User: I have two sequences to work from.
Target, DUF1907 domain-containing protein from Strongyloidea (possibly one domain of it): MGDLGVSAQPGPGEVVHIKCSQRIGKESFPQCIQESLARHYGQSCVSLAGIFALLRGNASVHIAPDFPDKSFRSREEFDQWLQIFNLSAPLICASVINSYDPGFGLRMHHTHCYSSHNDAGHFNNDITPETVEYEGWFTAAEKIYRID
Starting binder, a nanobody: DVQLVESGGGLVQPGGSLRLSCAASGRTSSIDAMGWFRQAPGKEREFVVAISRGGITVDAVSLEGRFTISRDNAKNTVYLQINSLRPEDTAVYYCASAEEFVPIGVLTSSYYDYWGQGTLVTVSS

This is the structural model for those sequences.
């Protein structure tokens, strides 16, 4: 049955303007945000979508090649399949961050970045915690569930 | 318990600048979020800016970057620098604190556990 269930806009949340410098912990910028949302909202679904810039520092970024033709047996074999790059600022990243997955298979955070030098990939983390600077703009929305 | 004391309010001219301070005392090791709110006469209290212990800041985009927060963890004090003051900035400015810093949560007044008494800023025309 095709569902014509209630569809609502992700609410246009207020824009959250976030800035920080120097990373103290191990968690990446989007991961820190995700973990704070998860702790506060529990099983209430809150999503942030936005853009952030790495203004200073360097980041680890990866690109997965085409589908592998075999299963990986070790971490080392998987790492050889991934192509990992160190990219310098400035990087522009688009990010979606979720507080909780109510069973939809959501990724808790997912960040794609690109540089002004035509490099692109999946953001892992900055690798320069002492000098890194981030600035970002995010909007919040609650998810809308379909009713059958 | 946590106690918050604001200072630095007063009468200023339009276009001027002012620096507010908020000193925290008591169980300050539990504080992560510190923020500033303001309440103009006849209006609801509104969010201005917040900062985490680690230096992450969130501000209200509508305030056009004229409000800057900084934090001295050794002194358990946050500062609010207000630049290019306008008559509509006239308000009582309140400091508030909470145990966690959550970027969406810090926008709402009910998120905060402790509040100061406020300091009045008047911008004369």
């Amino acid at each position: 049955m095709g569902d014509l269930g209630v569809s609502a806009q992700p609410g246009p949340g207020e824009v959250v303007h976030i800035k920080c410098s120097q990373r103290i912990g191990k968690e990446s910028f989007p991961q820190c945000i995700q973990e704070s949302l998860a702790r506060h909202y529990g099983q209430s679904c809150v999503s942030l979508a936005g853009i952030f810039a790495l203004l200073r520092g360097n980041a680890s970024v990866h690109i997965a090649p085409d589908f592998p033709d075999k299963s990986f047996r070790s971490r080392e074999e998987f790492d050889q399949w991934l192509q990992i790059f160190n990219l310098s600022a400035p990087l522009i990243c688009a990010s979606v961050i979720n507080s909780y997955d109510p069973g939809f298979g959501l990724r808790m955070h997912h960040t794609h970045c690109y540089s002004s030098h035509n490099d692109a990939g999946h953001f892992n983390n900055d690798i320069t915690p002492e000098t890194v600077e981030y600035e970002g703009w995010f909007t919040a929305a609650e998810k809308i569930y379909r009713i059958d | 318990d946590v106690q918050l004391v604001e200072s630095g309010g007063g009468l200023v001219q339009p276009g001027g600048s002012l620096r507010l301070s908020c000193a925290a005392s008591g169980r300050t090791s539990s504080i992560d979020a510190m923020g500033w709110f303001r309440q103009a006469p006849g209006k609801e209290r509104e969010f201005v800016v917040a900062i985490s212990r680690g230096g992450i800041t969130v501000d209200a985009v509508s305030l056009e970057g004229r409000f800057t927060i900084s934090r001295d963890n050794a002194k358990n004090t946050v500062y609010l620098q207000i630049n290019s003051l306008r008559p509509e900035d006239t308000a009582v400015y309140y400091c508030a604190s909470a145990e966690e810093f959550v970027p969406i949560g810090v926008l709402t007044s009910s998120y905060y556990d402790y509040w100061g008494q406020g300091t009045l800023v008047t911008v004369s025309s």
Where does the binder sit?

Advisor: On a target surface made of one strand, Val16 to Cys20, and a nearby helical stretch that includes Ser36, Leu37, Arg39, His40 and Tyr41. Structures and binding effects alike are computed predictions here, not measurements. Binder residues are numbered sequentially along the chain, not by an antibody scheme.

CDR2 lies along the strand: the backbones of binder Thr57 and Asp59 hydrogen-bond with those of target Lys19 and His17, while binder Ile56 and Val58 pack on Cys20 and Val16. CDR3 covers the helical side. There, binder Glu100 forms a salt bridge with Arg39, Val102 packs on Ser36 and His40, Pro103 on Ile18, and Ile104 on Leu37 and Leu48. Binder Tyr111 also packs on His40.

User: Round 1 makes the edit Val102Ser in CDR3, on the starting design. What happens?

Advisor: It is predicted to be strongly harmful, so the starting design remains the template. Val102 packs on target Ser36 and His40. With serine, the model no longer places the binder confidently, so there are no new contacts to interpret. A likely reason is that serine is smaller and more polar, and gives up greasy contact surface.

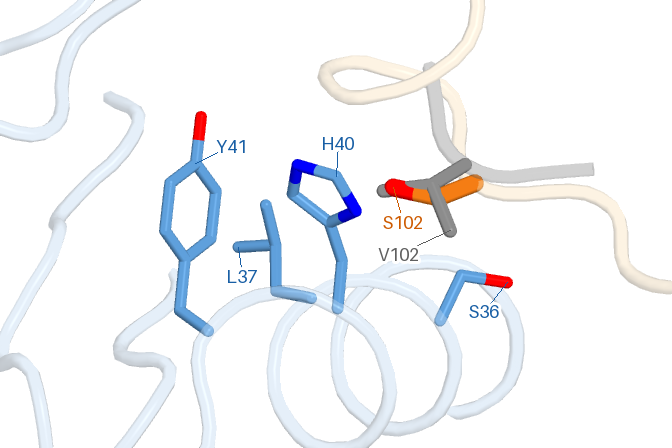
Val102Ser near target Ser36, Leu37, His40 and Tyr41, with the old side chain gray, the new one orange and the target's residues blue. Here and below, any dashes link polar atoms that lie close in one sampled model; the text counts only contacts that most of the models share.

User: Round 2 tries Leu107Tyr, also in CDR3. Does a larger aromatic side chain matter there?

Advisor: The edit is predicted to be harmless, with no clear gain, and the template stays put. Leu107 only grazes target Val16. Tyr107 packs on Pro10 and Val16, and its side chain hydrogen-bonds to the backbone of Val15 and His17; binder Ile104 also gains packing on Val16. The contacts don't explain why all this adds so little.

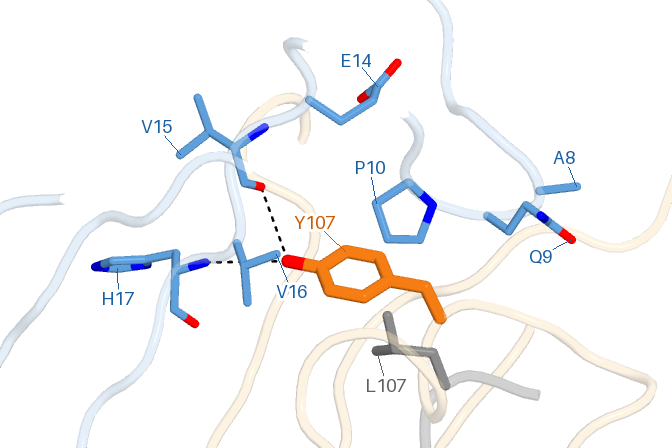
Leu107Tyr beside target Pro10, Glu14, Val15, Val16 and His17.

User: Round 3 puts a side chain where there was none: Gly105Gln, in CDR3. How does it fare?

Advisor: Computed binding goes up by a large margin, and Gln105 joins the template. Gly105 has only a light touch on target Tyr41, whereas Gln105 packs on His40 and hydrogen-bonds to Tyr41. Glu100's salt bridge with Arg39 and Tyr111's packing on His40 both disappear. The new side chain's reach and polarity probably more than repay those losses.

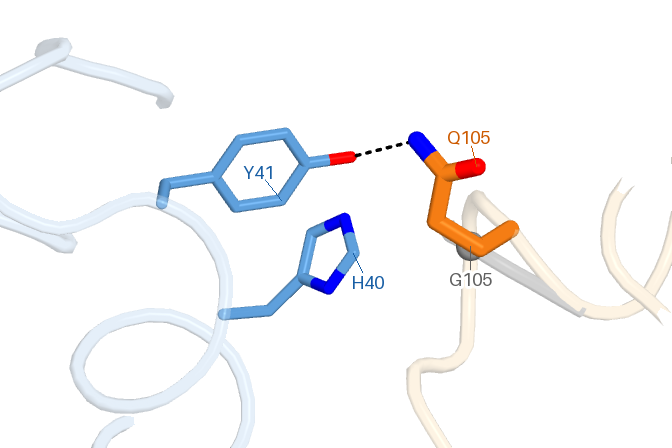
Gly105Gln facing target His40 and Tyr41.

User: Round 4 returns to position 107 with Leu107Arg, now alongside Gln105. What does arginine do?

Advisor: It makes a better predicted binder, and Arg107 is carried forward with Gln105. On this template Leu107 makes only slight contact with target Glu14 and Val16. Arginine's side chain hydrogen-bonds to the backbone of Val15, a polar contact leucine can't make, which may account for the gain.

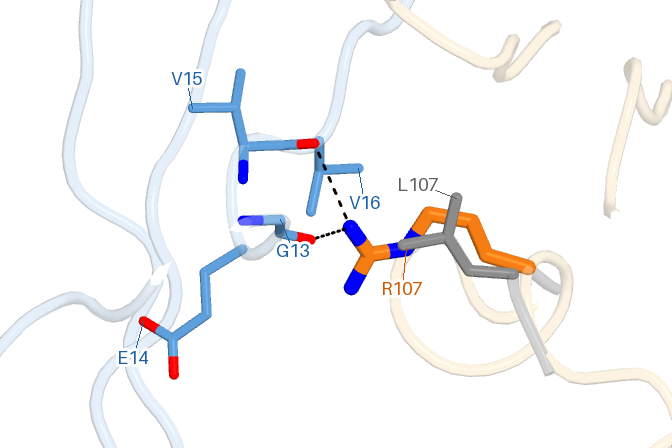
Leu107Arg near target Gly13, Glu14, Val15 and Val16.

User: Round 5 swaps the new glutamine for a small greasy residue, Gln105Val. Is the polar group needed?

Advisor: Apparently not strictly: the model rates the edit about level with the template, which keeps Gln105. Val105 still packs on target His40 but loses the hydrogen bond to Tyr41. Binder Ile104 loses packing on Tyr41, while binder Tyr111 regains His40. That regained contact may offset the losses.

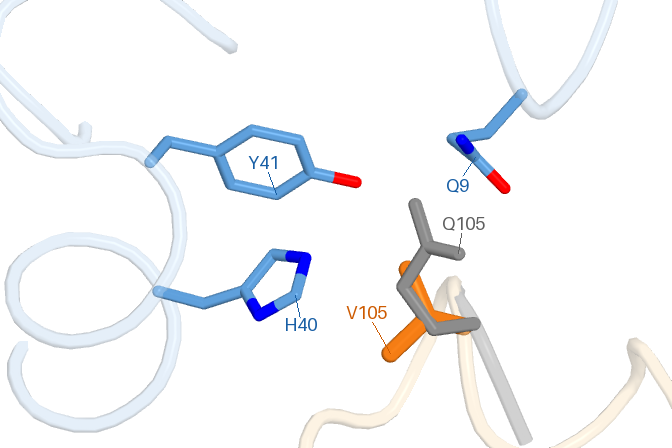
Gln105Val near target Gln9, His40 and Tyr41.

User: Round 6 strips a CDR3 side chain away with Ile104Gly. What is the effect?

Advisor: Binding is predicted to diminish severely, so Ile104 stays. In the template it packs on target Leu37, Tyr41, Leu48 and Ala140. The glycine version gets no confident placement. Glycine has no side chain to fill this greasy pocket, and that is the likely problem.

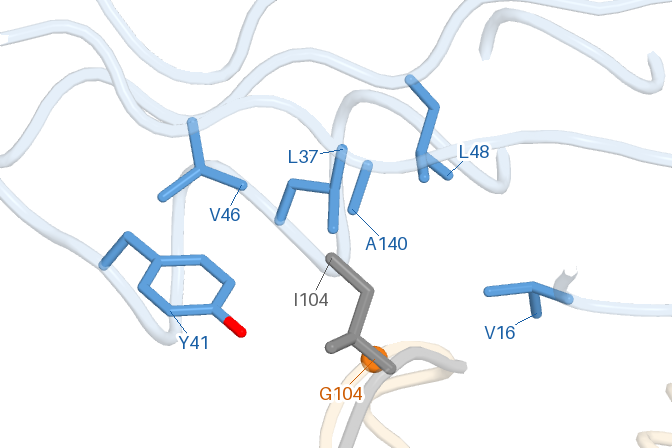
Ile104Gly, laid onto the earlier design's pose, among target Val16, Leu37, Tyr41, Val46, Leu48 and Ala140.

User: Round 7 replaces the arginine with another polar residue, Arg107His. Does histidine serve as well?

Advisor: No, this edit is far less likely to bind, by the model, and Arg107 remains. Its hydrogen bond to the backbone of target Val15 gives way to packing and a hydrogen bond on Glu14. Binder Gln105 also stops packing on His40. Losing those two contacts may matter, though the size of the drop isn't fully explained.

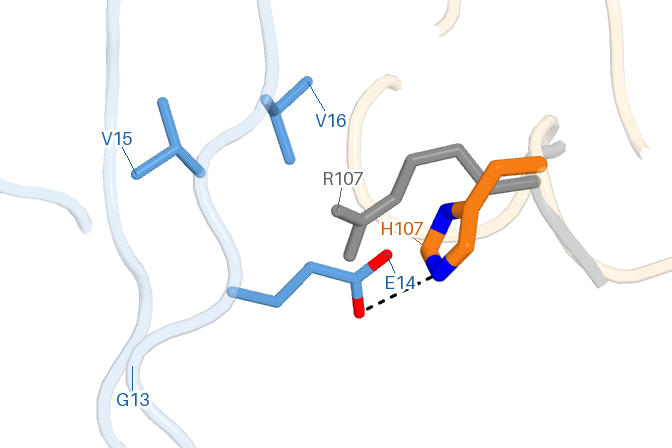
Arg107His near target Gly13, Glu14, Val15 and Val16.

User: Round 8 moves to CDR2 with Gly54Trp. Does a large aromatic ring find a use there?

Advisor: Not a measurable one in the predictions: the edit is harmless, and the template keeps Gly54. Glycine scarcely meets target Ile24, while Trp54 packs on it. One added greasy contact at this spot seems to be worth little.

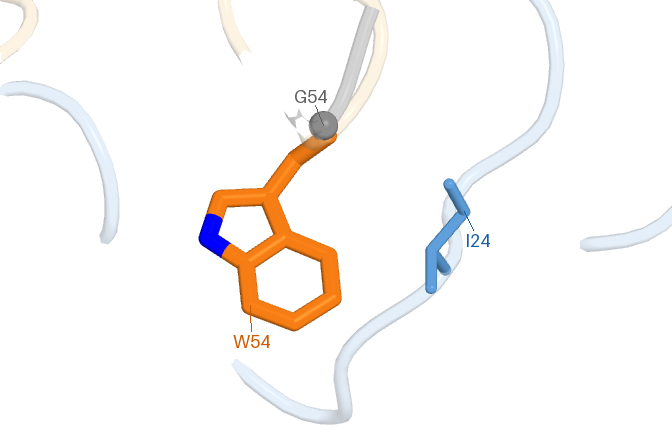
Gly54Trp beside target Ile24.

User: Round 9 tests a close relative of isoleucine, Ile104Leu. Can the pocket tell them apart?

Advisor: It seems so, since leucine gives a poorer predicted binder and Ile104 is retained. Both side chains pack on target Leu37, Tyr41, Leu48 and Ala140, so the contact list doesn't explain the drop. The two are equal in size but branch differently, so shape is a possible cause.

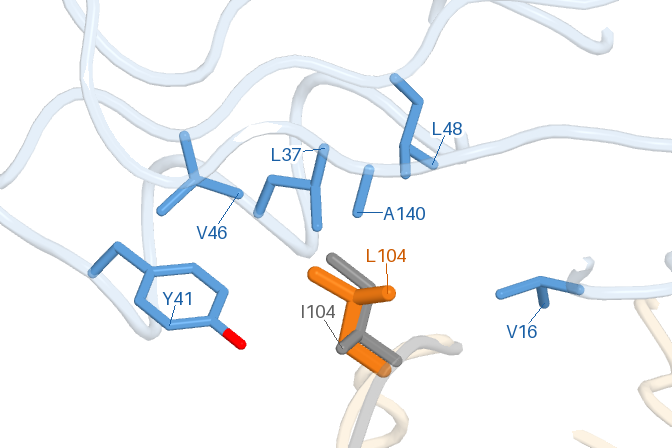
Ile104Leu among target Val16, Leu37, Tyr41, Val46, Leu48 and Ala140.

User: Round 10 removes the side chain at 107 altogether: Arg107Gly. What then?

Advisor: Computed binding goes down, and Arg107 stays in the template. Gly107 has no steady contact with the target, so the hydrogen bond to Val15's backbone is gone, as is Gln105's packing on His40. Glu100 gains a hydrogen bond to target His40 and Ile104 gains packing on Val16, but these evidently don't compensate.

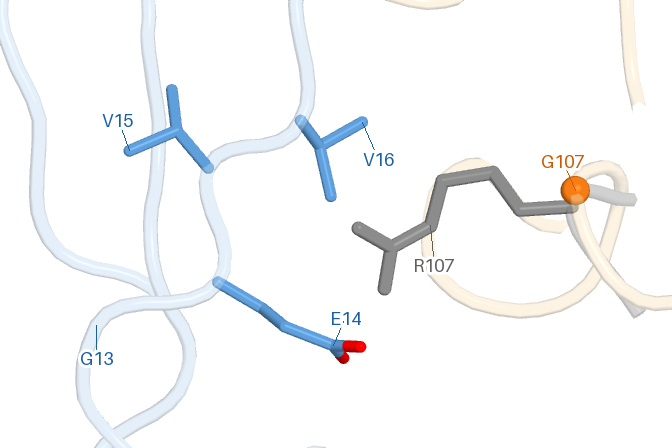
Arg107Gly near target Gly13, Glu14, Val15 and Val16.

User: Round 11 tries a larger greasy residue at 105, Gln105Leu. Does it behave like valine?

Advisor: Less well: the edit is predicted to be harmful, and Gln105 is kept. Leu105 packs on target His40 but, like valine, loses the hydrogen bond to Tyr41. Glu100 gains one to His40. As valine loses the same bond harmlessly, that loss alone can't explain leucine's result.

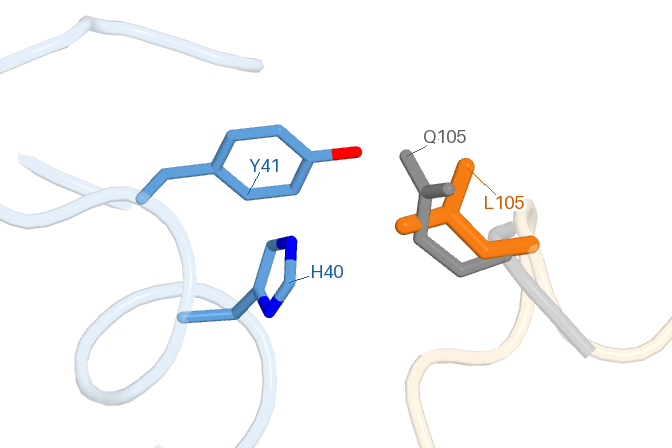
Gln105Leu facing target His40 and Tyr41.

User: Round 12 puts a bulky ring in place of a CDR3 proline, Pro103Phe. What does the model say?

Advisor: It predicts a strongly harmful edit, so Pro103 stays. Proline packs on target Ile18 in the template; with phenylalanine the model finds no placement it trusts. Phenylalanine is much larger, and may be too bulky for the space beside the strand.

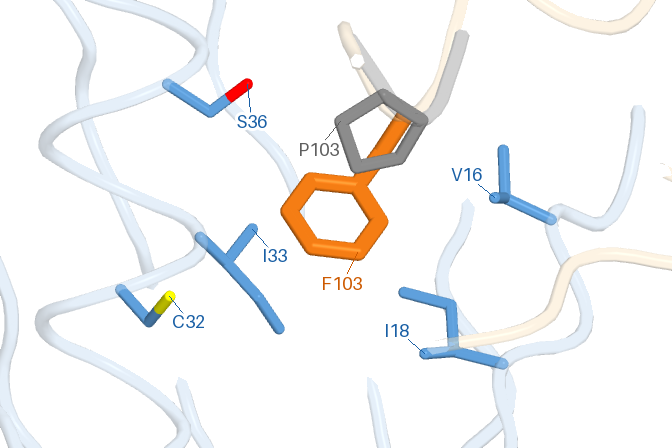
Pro103Phe near target Val16, Ile18, Cys32, Ile33 and Ser36.

User: Round 13 offers tyrosine in place of the arginine, Arg107Tyr. How do they compare?

Advisor: They come out about even, so the edit is harmless and the template keeps Arg107. Tyr107 packs on target Val16, and its side chain hydrogen-bonds to the backbone of His17 instead of Val15. Binder Val58 shifts its packing from Val16 to His17 and Ile18. A polar reach to the strand's backbone may be what the two share.

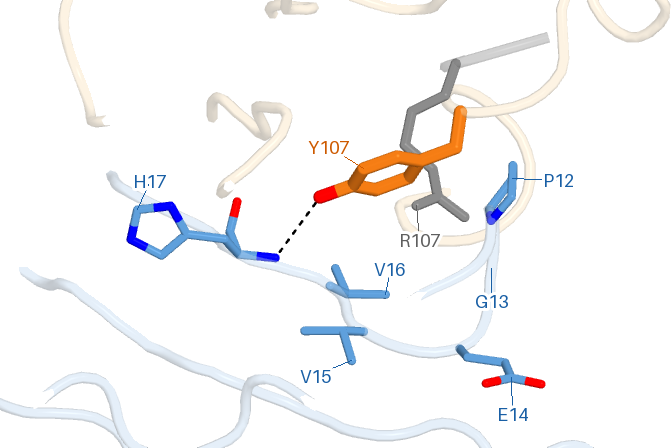
Arg107Tyr near target Pro12, Gly13, Glu14, Val15, Val16 and His17.

User: Round 14 keeps the ring but drops the hydroxyl: Arg107Phe. Does the ring suffice?

Advisor: It doesn't, as predicted binding falls sharply and Arg107 remains. Phe107 packs on target Val16 but makes no hydrogen bond to the backbone, and Ile104 loses its packing on Ala140. Next to tyrosine's result, this suggests that the polar group matters more than the ring.

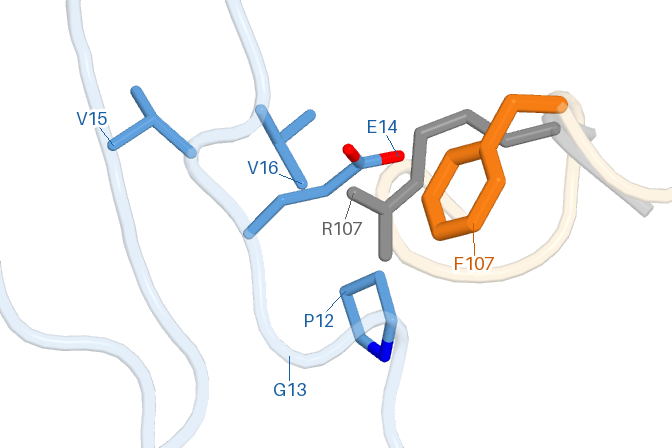
Arg107Phe near target Pro12, Gly13, Glu14, Val15 and Val16.

User: Round 15 changes a CDR3 residue with little target contact, Phe101Gln. Is it free to vary?

Advisor: The model says otherwise: the edit is strongly harmful, and Phe101 stays. It hardly reaches target Ser36, yet the glutamine version has no confident placement. Target contacts don't explain this. Phe101 may instead help hold the loop in shape, as a large greasy side chain can.

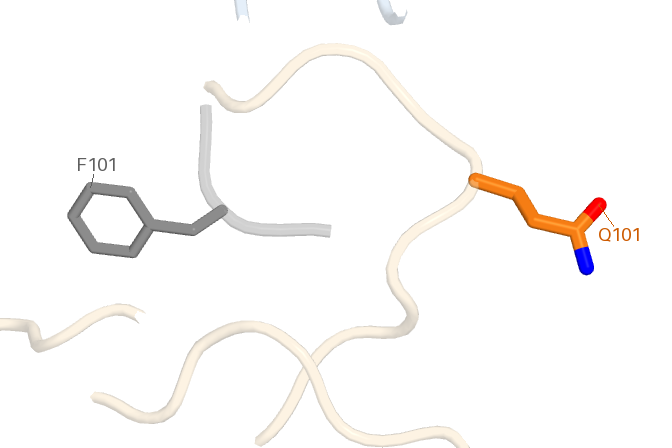
Phe101Gln, laid onto the earlier design's pose, with no target residue close enough to be drawn.

User: Round 16 goes back to CDR2 with Gly55Met. What does methionine contribute?

Advisor: It is predicted to boost binding, and Met55 joins Gln105 and Arg107 in the template. Gly55 makes only faint contact with target Lys19 and Cys20. Met55 packs on Gln22 and Ile24, and its long greasy side chain probably helps by covering surface that glycine leaves open.

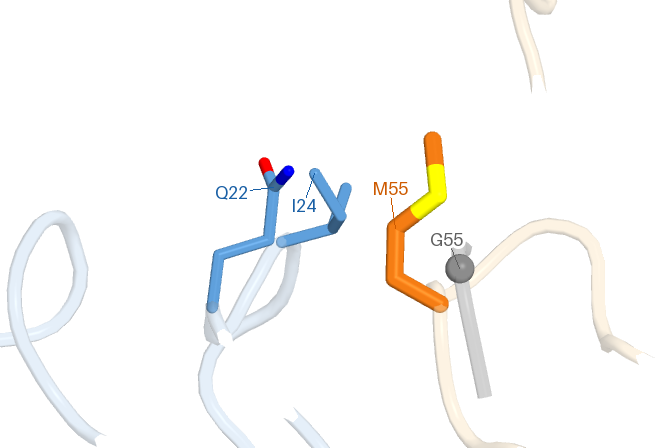
Gly55Met beside target Gln22 and Ile24.

User: Round 17 makes the edit Thr108Gln in CDR3. Does a longer polar side chain reach anything?

Advisor: Nothing steady, and the edit is harmless by prediction, leaving the template unchanged. Neither Thr108 nor Gln108 holds a lasting contact with the target, which fits the lack of effect.

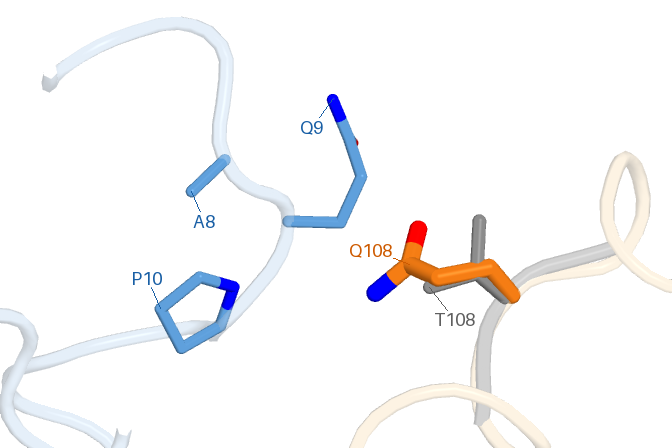
Thr108Gln near target Ala8, Gln9 and Pro10.

User: Round 18 trims the pocket residue slightly, Ile104Val. Is the smaller side chain enough?

Advisor: It is a poorer predicted binder, so Ile104 holds its place. Isoleucine packs on target Tyr41, Leu48 and Ala140, whereas valine touches them only lightly. Met55 also loses its packing on Gln22. Valine is one carbon shorter, and probably fills the pocket less well.

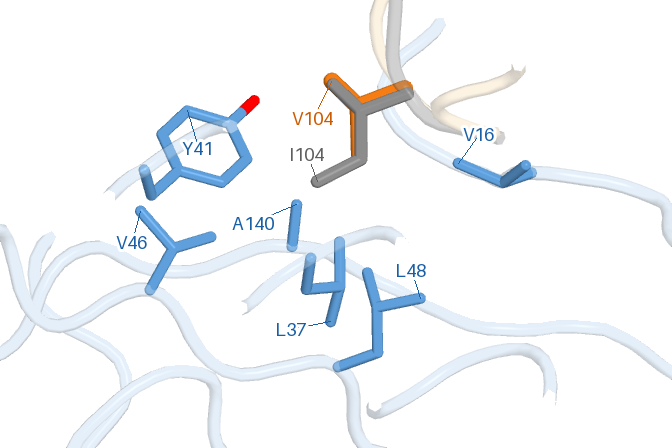
Ile104Val among target Val16, Leu37, Tyr41, Val46, Leu48 and Ala140.

User: Which design finishes as the best, and what does it teach about this target?

Advisor: The best is the template with Gly105Gln, Leu107Arg and Gly55Met, predicted to bind far better than the start.
Final binder: DVQLVESGGGLVQPGGSLRLSCAASGRTSSIDAMGWFRQAPGKEREFVVAISRGMITVDAVSLEGRFTISRDNAKNTVYLQINSLRPEDTAVYYCASAEEFVPIQVRTSSYYDYWGQGTLVTVSS

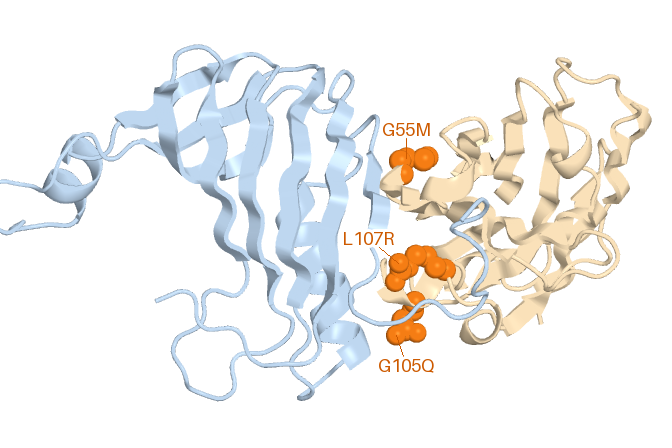
The whole final complex, target pale blue and binder pale orange, with the side chains that differ from the start as orange spheres.

The predictions favor a binder that runs CDR2 along the target's Val16 to Cys20 strand and sets CDR3 against its helical side. Thr57 and Asp59 make the backbone pairing in the final model, though no round tests them.

At 104, the pocket formed by target Tyr41, Leu48 and Ala140 favors isoleucine: glycine, valine and leucine all do worse. Val102 and Pro103 are best left alone, since serine and phenylalanine respectively are strongly harmful there. So is glutamine at 101, despite that residue's scant target contact.

At 105, a side chain that packs on His40 is favored. Glutamine also bonds to Tyr41, yet valine does about as well and leucine does worse, so the bond isn't clearly essential. At 107, arginine or tyrosine, reaching the strand's backbone, looks best; glycine, histidine and phenylalanine are to be avoided. Tyrosine's failure to improve on leucine in the starting design keeps that rule tentative.

In CDR2, a long, greasy side chain at 55 is favored over Gly55, near Gln22 and Ile24. Tryptophan at 54 also touches Ile24 without benefit, so added contact alone is no guarantee of better predicted binding.